Interviewer: The target is a type II toxin-antitoxin system MqsR family toxin from the Terrabacteria group.

Target sequence: MVSEEEVVQFLKEVKKLIGEGKWDFIPRKKNLKGLAELGLTIPLAKREILSLALKHYDRGPLEDKDRPGQIWEFIKNIEMQEAYIKLKINQQGCVCISFHPSNGPKTLPFAQDKEE

Starting minibinder: SLADASPETRRLFAAWLNENFGPGAADSLEQGDVKRYLERRAAARAARGQRPYFSEEDFRELEELVQSGGLFEIFLAQLRKTA

Predicted starting complex, target first:
Amino acid sequence: MVSEEEVVQFLKEVKKLIGEGKWDFIPRKKNLKGLAELGLTIPLAKREILSLALKHYDRGPLEDKDRPGQIWEFIKNIEMQEAYIKLKINQQGCVCISFHPSNGPKTLPFAQDKEE
Amino acid sequence: SLADASPETRRLFAAWLNENFGPGAADSLEQGDVKRYLERRAAARAARGQRPYFSEEDFRELEELVQSGGLFEIFLAQLRKTA
């Protein structure tokens, strides 16, 4: 089980890398359609990532079958919609691999208002 | 379609493309030139020793999206949401 400290350190590194301009967003069809549904552009999506916190952590680190590096997944409410966000850190920076409305199961082990 | 769009709508679409895909992206993407867009994107990444984080499937999907007018349709859907 990943600890709260591990999530916080990951997010701290993400925010550092983005602040240094070392970030990328993958322009996949699902991401582009997803951002449009969420009312965001890619720069606005970057701002949402910069505001990620422990409570938004869902799962990870997970192995990426197709590429080196580990995947971290977050879920965050944006307006009235839940957004699924998948991030990776590699040697060159932070990559946002997924950003679209959430349709799947949620873990959210550190969320304050878990379903009760 | 983009061909039938008003000059104002085309200007907004170009701005939307540049905002999402970076300065100058509309020049390539409005012409359907996904390869040029991706080469420029890859060149910027390569300057930092990075390999493209973009699969052949991702390229094919983006190319189909651009060629079908799907980027413009996504733009219109977003425009209607914020109207």

Designer: Every structure and outcome here is predicted, and no binding has been measured.

Interviewer: The first step swaps binder Gln50 to Arg and Glu61 to Ile. What happens?

Designer: Gln50, in a loop, hydrogen-bonds to the backbone of target Gln92, while Glu61 grazes target Lys29. The pair is expected to hurt badly. The binder has no reliable placement afterward, so neither swap can be singled out.

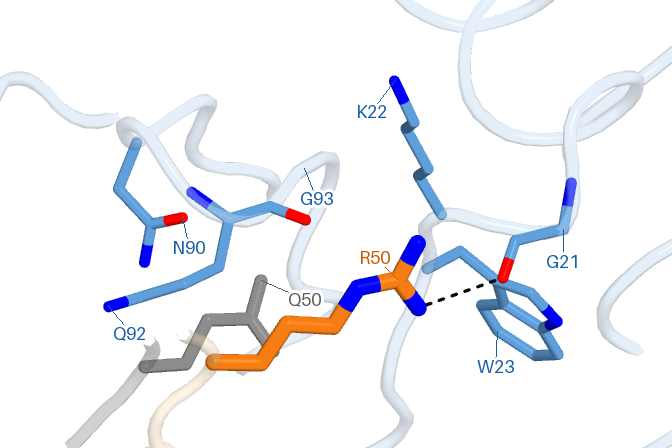
Gln50 to Arg near target Trp23 and Gln92, with the old side chain gray, the new one orange and target residues blue. Dashes in these pictures mark polar contacts in a single prediction; the text counts only contacts that most of the models share.

Interviewer: What about Asn20 to His?

Designer: Asn20, in helix 1, rests against target Thr41 and Ile42 and hydrogen-bonds to the latter's backbone. This swap is expected to hurt. Histidine keeps the packing but loses the bond, probably because its ring cannot match the amide's geometry.

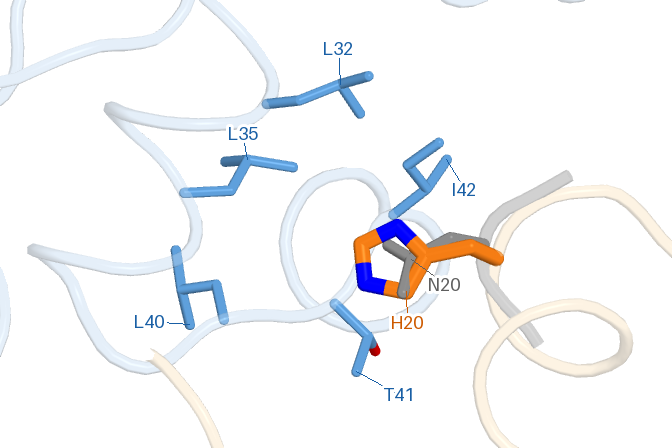
Asn20 to His beside target Thr41 and Ile42.

Interviewer: And Tyr53 to Asp?

Designer: This loop tyrosine lies against target Ile26, Arg67, Lys88, Val95 and Ile97, with hydrogen bonds to Asp64 and Lys88. Little change is expected. Aspartate only brushes target Asp24, and the contacts don't explain why losing so much costs so little.

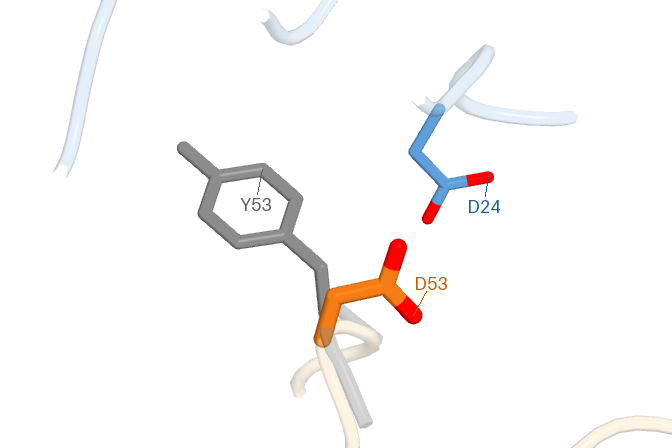
Tyr53 to Asp near target Asp24, with the old binder overlaid on the new pose.

Interviewer: Next come Asn20 to Gln and Gln50 to Asn.

Designer: Both originals bond to the target backbone, at Ile42 and Gln92 respectively. The result is expected to be about even. Gln20 preserves its bond, suggesting that an amide suits this spot. Asn50 loses its own, which appears dispensable.

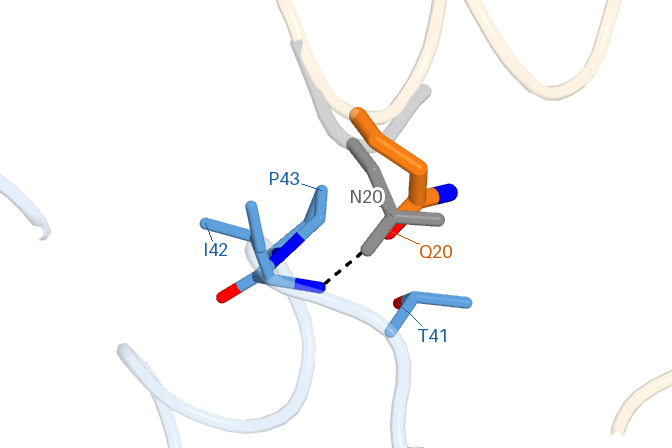
Asn20 to Gln beside target Thr41, Ile42 and Pro43.

Interviewer: What does Ala77 to Ile do?

Designer: Ala77, in helix 5, has no lasting contact with the target. The swap is expected to help greatly, and this design becomes the reference. Isoleucine packs against target Lys33, Ala36 and Glu37, likely filling space along that helix that alanine cannot reach. Even charged residues offer nonpolar stems to lean on.

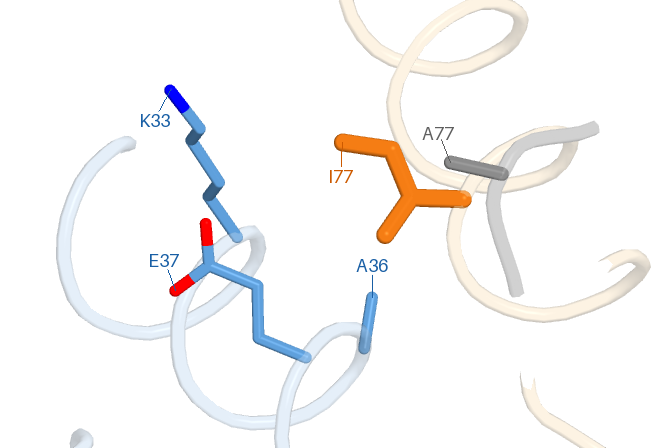
Ala77 to Ile beside target Lys33, Ala36 and Glu37.

Interviewer: Then Glu19 to Val with Phe59 to Asp?

Designer: Glu19 touches target Thr41 and Pro43, hydrogen-bonding to the threonine. Phe59, in helix 4, has no steady partner. Together the swaps are expected to help, and both enter the reference. Valine keeps the packing without the bond, and Asp59 stays clear of the target. A nonpolar group may suit the proline, or removing an unused aromatic may benefit the binder.

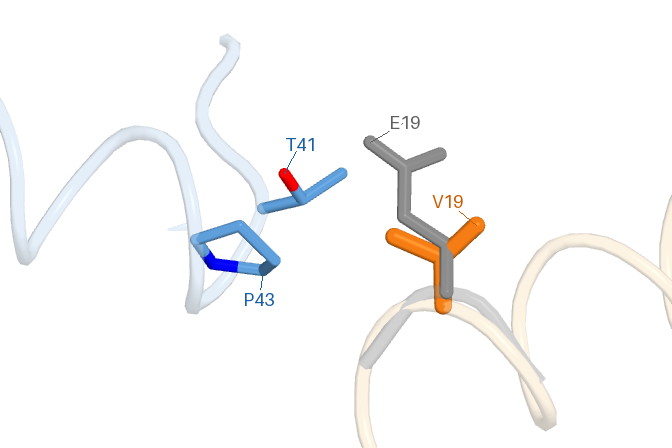
Glu19 to Val beside target Thr41 and Pro43.

Interviewer: How about Val19 to Glu with Gln78 to Tyr?

Designer: Val19 sits on target Thr41 and Pro43, and Gln78 on target Ala36. No real difference is expected, so the reference stands. Glu19 regains its hydrogen bond, and Tyr78 extends over target Gly39, Leu40 and Thr41. The swaps might offset each other, or both might matter little.

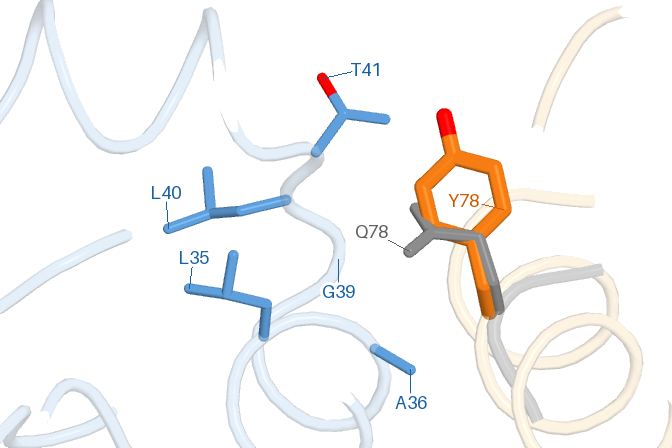
Gln78 to Tyr beside target Ala36, Gly39, Leu40 and Thr41.

Interviewer: And Asp58 to Glu?

Designer: Asp58, in helix 4, forms salt bridges with target Arg28 and Arg67. Lengthening it is expected to hurt. Glutamate keeps both bridges and adds contact with target Ile26, so the contacts offer no explanation.

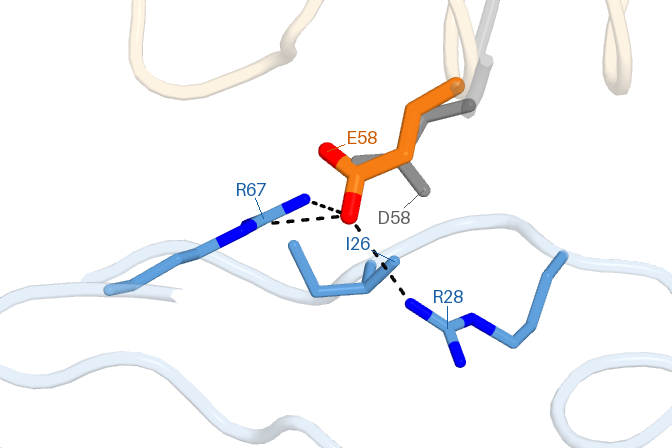
Asp58 to Glu among target Ile26, Arg28 and Arg67.

Interviewer: This step combines Arg41 to Tyr, Gln50 to Lys, Ile77 to Phe and Lys81 to Ile.

Designer: In the reference, Arg41 skims target Pro27, and Gln50 skims target residues 21 to 23 and Gln92. Ile77 lies on the target helix, and Lys81 hydrogen-bonds to target Gln81. The set is expected to hurt severely. The binder sits differently, with positions 41, 77 and 81 out of steady contact. Losing the isoleucine's fit may contribute, but the swaps can't be separated.

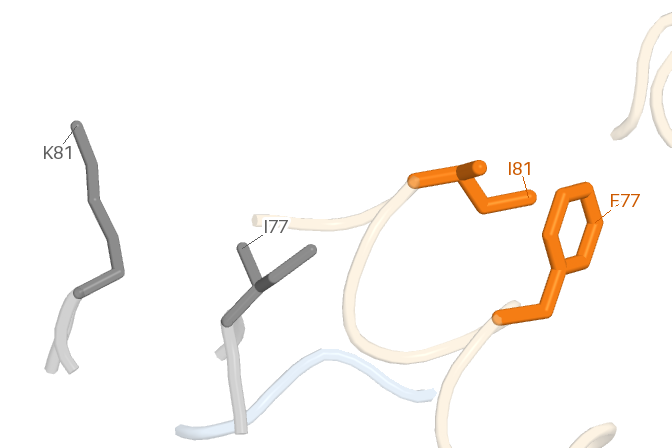
Lys81 to Ile and Ile77 to Phe, with the old binder overlaid on the new pose and no target residue near enough to draw.

Interviewer: What about Gln50 to Glu, Pro52 to Asp, Gln67 to Arg and Gln78 to Tyr?

Designer: Gln50 has only those light contacts, binder Pro52 and Gln67 have no steady ones, and Gln78 meets target Ala36. This combination is expected to help, and all four swaps join the reference. Tyr78 again covers target Ala36, Gly39, Leu40 and Thr41. In helix 3, Arg41 recovers a salt bridge to target Asp24, and Arg45 a bond to the backbone of target Trp23. Those gains may outweigh Asp52 sitting near the like charge of target Asp24. Glu50 and binder Arg67 contribute little or no contact, and no single swap can take the credit.

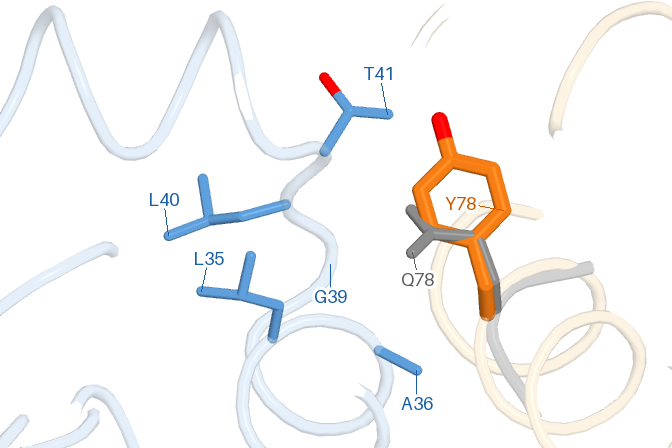
Gln78 to Tyr near target Leu35, Ala36 and Gly39 through Thr41.

Interviewer: Now Asn20 to Thr, Arg51 to Ser, Tyr53 to Asn and Phe54 to Asn?

Designer: Asn20 holds its backbone bond. In the loop, Arg51 touches target Gln91, Tyr53 target Asp24, Gly93 and Val95, and Phe54 target Asp24 and Pro27. These swaps are expected to hurt. Thr20 lacks the bond, and Ser51 and Asn54 make only faint contact. Asn53 gains hydrogen bonds to target Asp24 and Asn90, which apparently don't compensate.

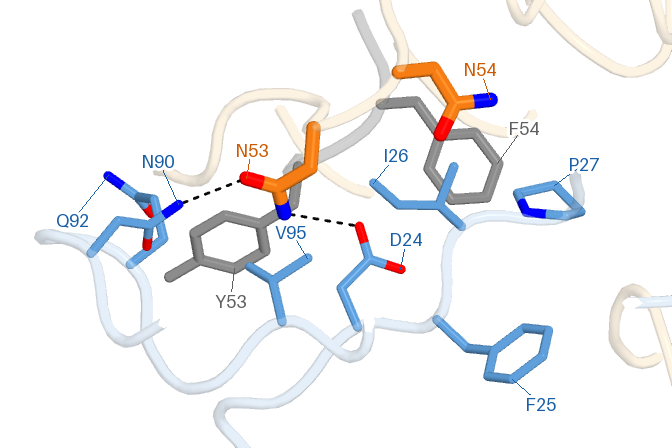
Tyr53 to Asn and Phe54 to Asn near target Asp24, Pro27, Asn90 and Val95.

Interviewer: And Arg45 to Asn?

Designer: Arg45 hydrogen-bonds to the backbone of target Trp23. Replacing it is expected to hurt. Asparagine finds no stable contact, presumably being too short to span the gap.

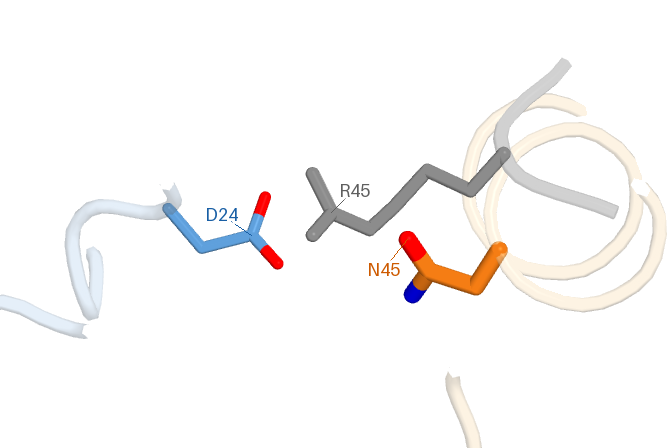
Arg45 to Asn near target Asp24, with the old binder overlaid on the new pose.

Interviewer: What follows from Arg41 to Tyr with Glu61 to Asp?

Designer: Arg41 pairs with target Asp24, and Glu61 just reaches target Arg28. These are expected to hurt a great deal. Neither new residue holds a contact, the binder shifts, and Arg45 loses its bond. Binder Arg48 picks up target Asp24, seemingly a poor substitute.

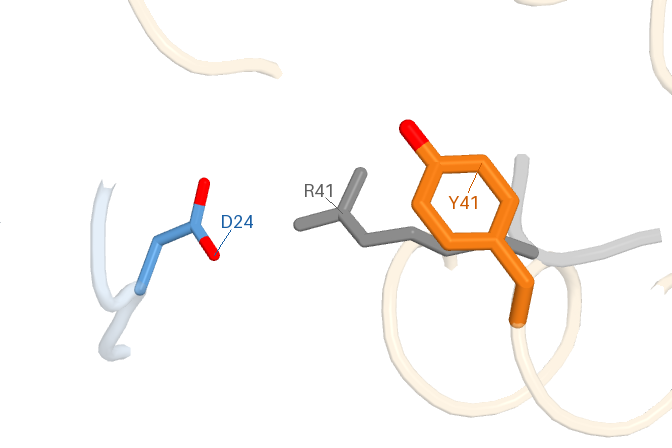
Arg41 to Tyr near target Asp24.

Interviewer: And Glu61 to Asp alone?

Designer: Starting from that same light touch on target Arg28, the swap is expected to be neutral. Aspartate grazes the arginine too. That points to Arg41 to Tyr as the previous step's problem, probably because tyrosine cannot supply the positive charge.

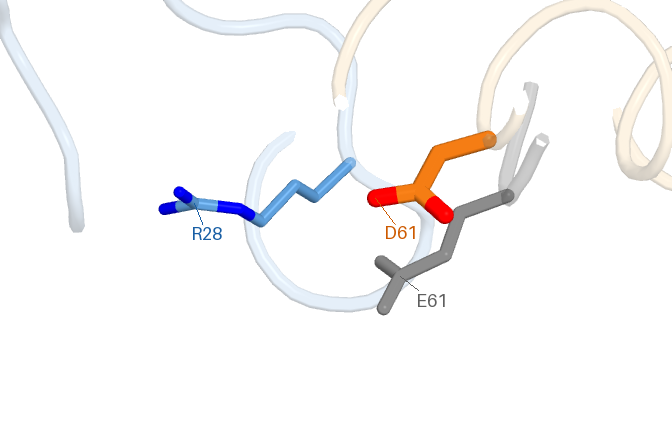
Glu61 to Asp near target Arg28.

Interviewer: How do Glu50 to Thr and Glu61 to Tyr fare?

Designer: Both glutamates are peripheral, one brushing target Glu20 and Gly21, the other target Arg28. The design is expected to fare much the same. Thr50 stays marginal. Tyr61 leans on target Arg28, but binder Asp58 loses its bridge there while binder Glu57 gains one to target Arg67, perhaps an even trade.

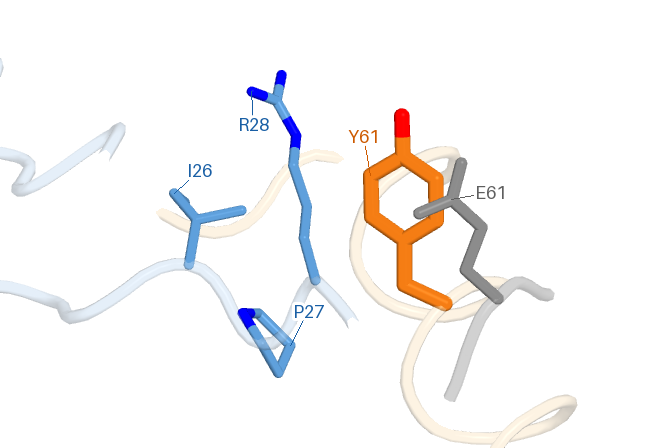
Glu61 to Tyr near target Ile26, Pro27 and Arg28.

Interviewer: What about Phe21 to Arg?

Designer: Phe21, in helix 1, presses against target Leu32. The swap is expected to hurt sharply. Arginine only skims target Pro27, Leu32 and Ile42, a nonpolar patch that likely accommodates a charge poorly.

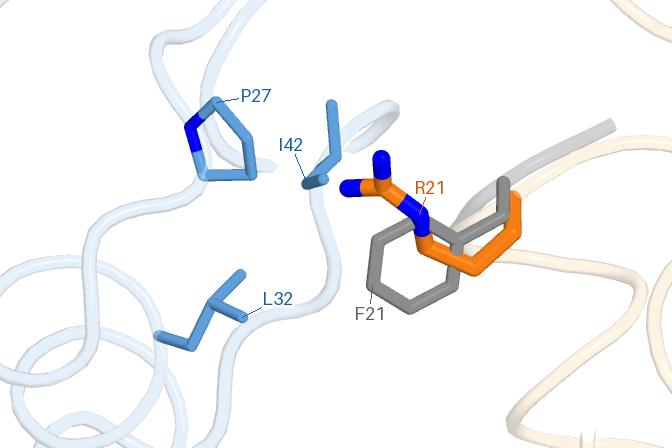
Phe21 to Arg among target Pro27, Leu32 and Ile42.

Interviewer: And Leu65 to Asp with Tyr78 to Val?

Designer: Leu65, in helix 4, lies along target Lys29, and Tyr78 covers target Ala36 and Gly39 through Thr41. The pair is expected to hurt heavily. Asp65 hardly meets the lysine despite its opposite charge, Val78 retains only target Ala36, and the binder shifts. Lost packing at either site could be responsible.

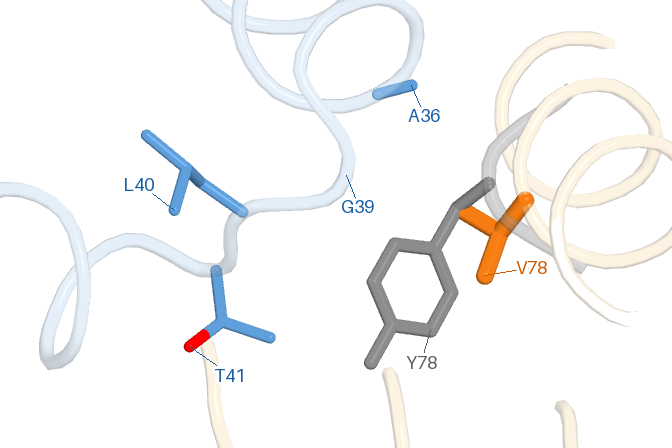
Tyr78 to Val near target Ala36, Gly39, Leu40 and Thr41.

Interviewer: Which design comes out best?

Designer: The reference carrying Val19, Glu50, Asp52, Asp59, Arg67, Ile77 and Tyr78. It is predicted to be far better than the start, with a confidently modelled interface.

Final sequence: SLADASPETRRLFAAWLNVNFGPGAADSLEQGDVKRYLERRAAARAARGERDYFSEEDDRELEELVRSGGLFEIFLIYLRKTA

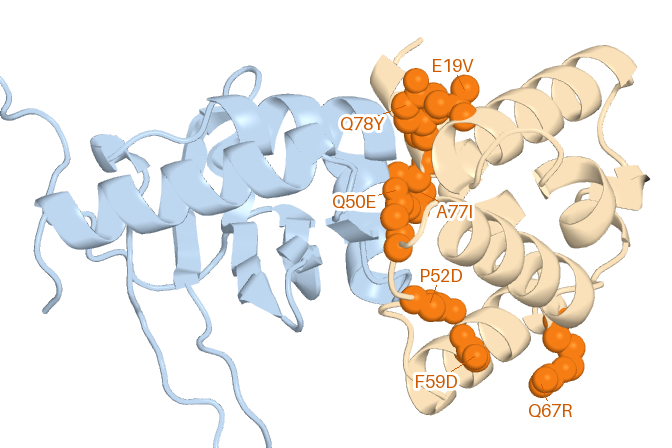
The final complex, with the target pale blue, the binder pale orange and side chains that differ from the start as orange spheres.

Interviewer: What does this target want from a binder?

Designer: The predictions favor nonpolar packing along the target's Lys29 to Glu37 stretch, above all from binder Ile77 and Phe21. Leu65 and Tyr78 probably contribute, though neither is changed alone. They also favor an amide at binder position 20 for the backbone of target Ile42, arginines at 41 and 45 for target Asp24 and the Trp23 backbone, and aspartate over glutamate at 58, facing target Arg28.

Binder positions 50 and 61 accept several residues, and position 53 tolerates aspartate in the starting design. The things to avoid are a charge at 21, tyrosine at 41, a short side chain at 45, and shrinking 65 and 78 together. Extra contacts alone don't guarantee a better prediction.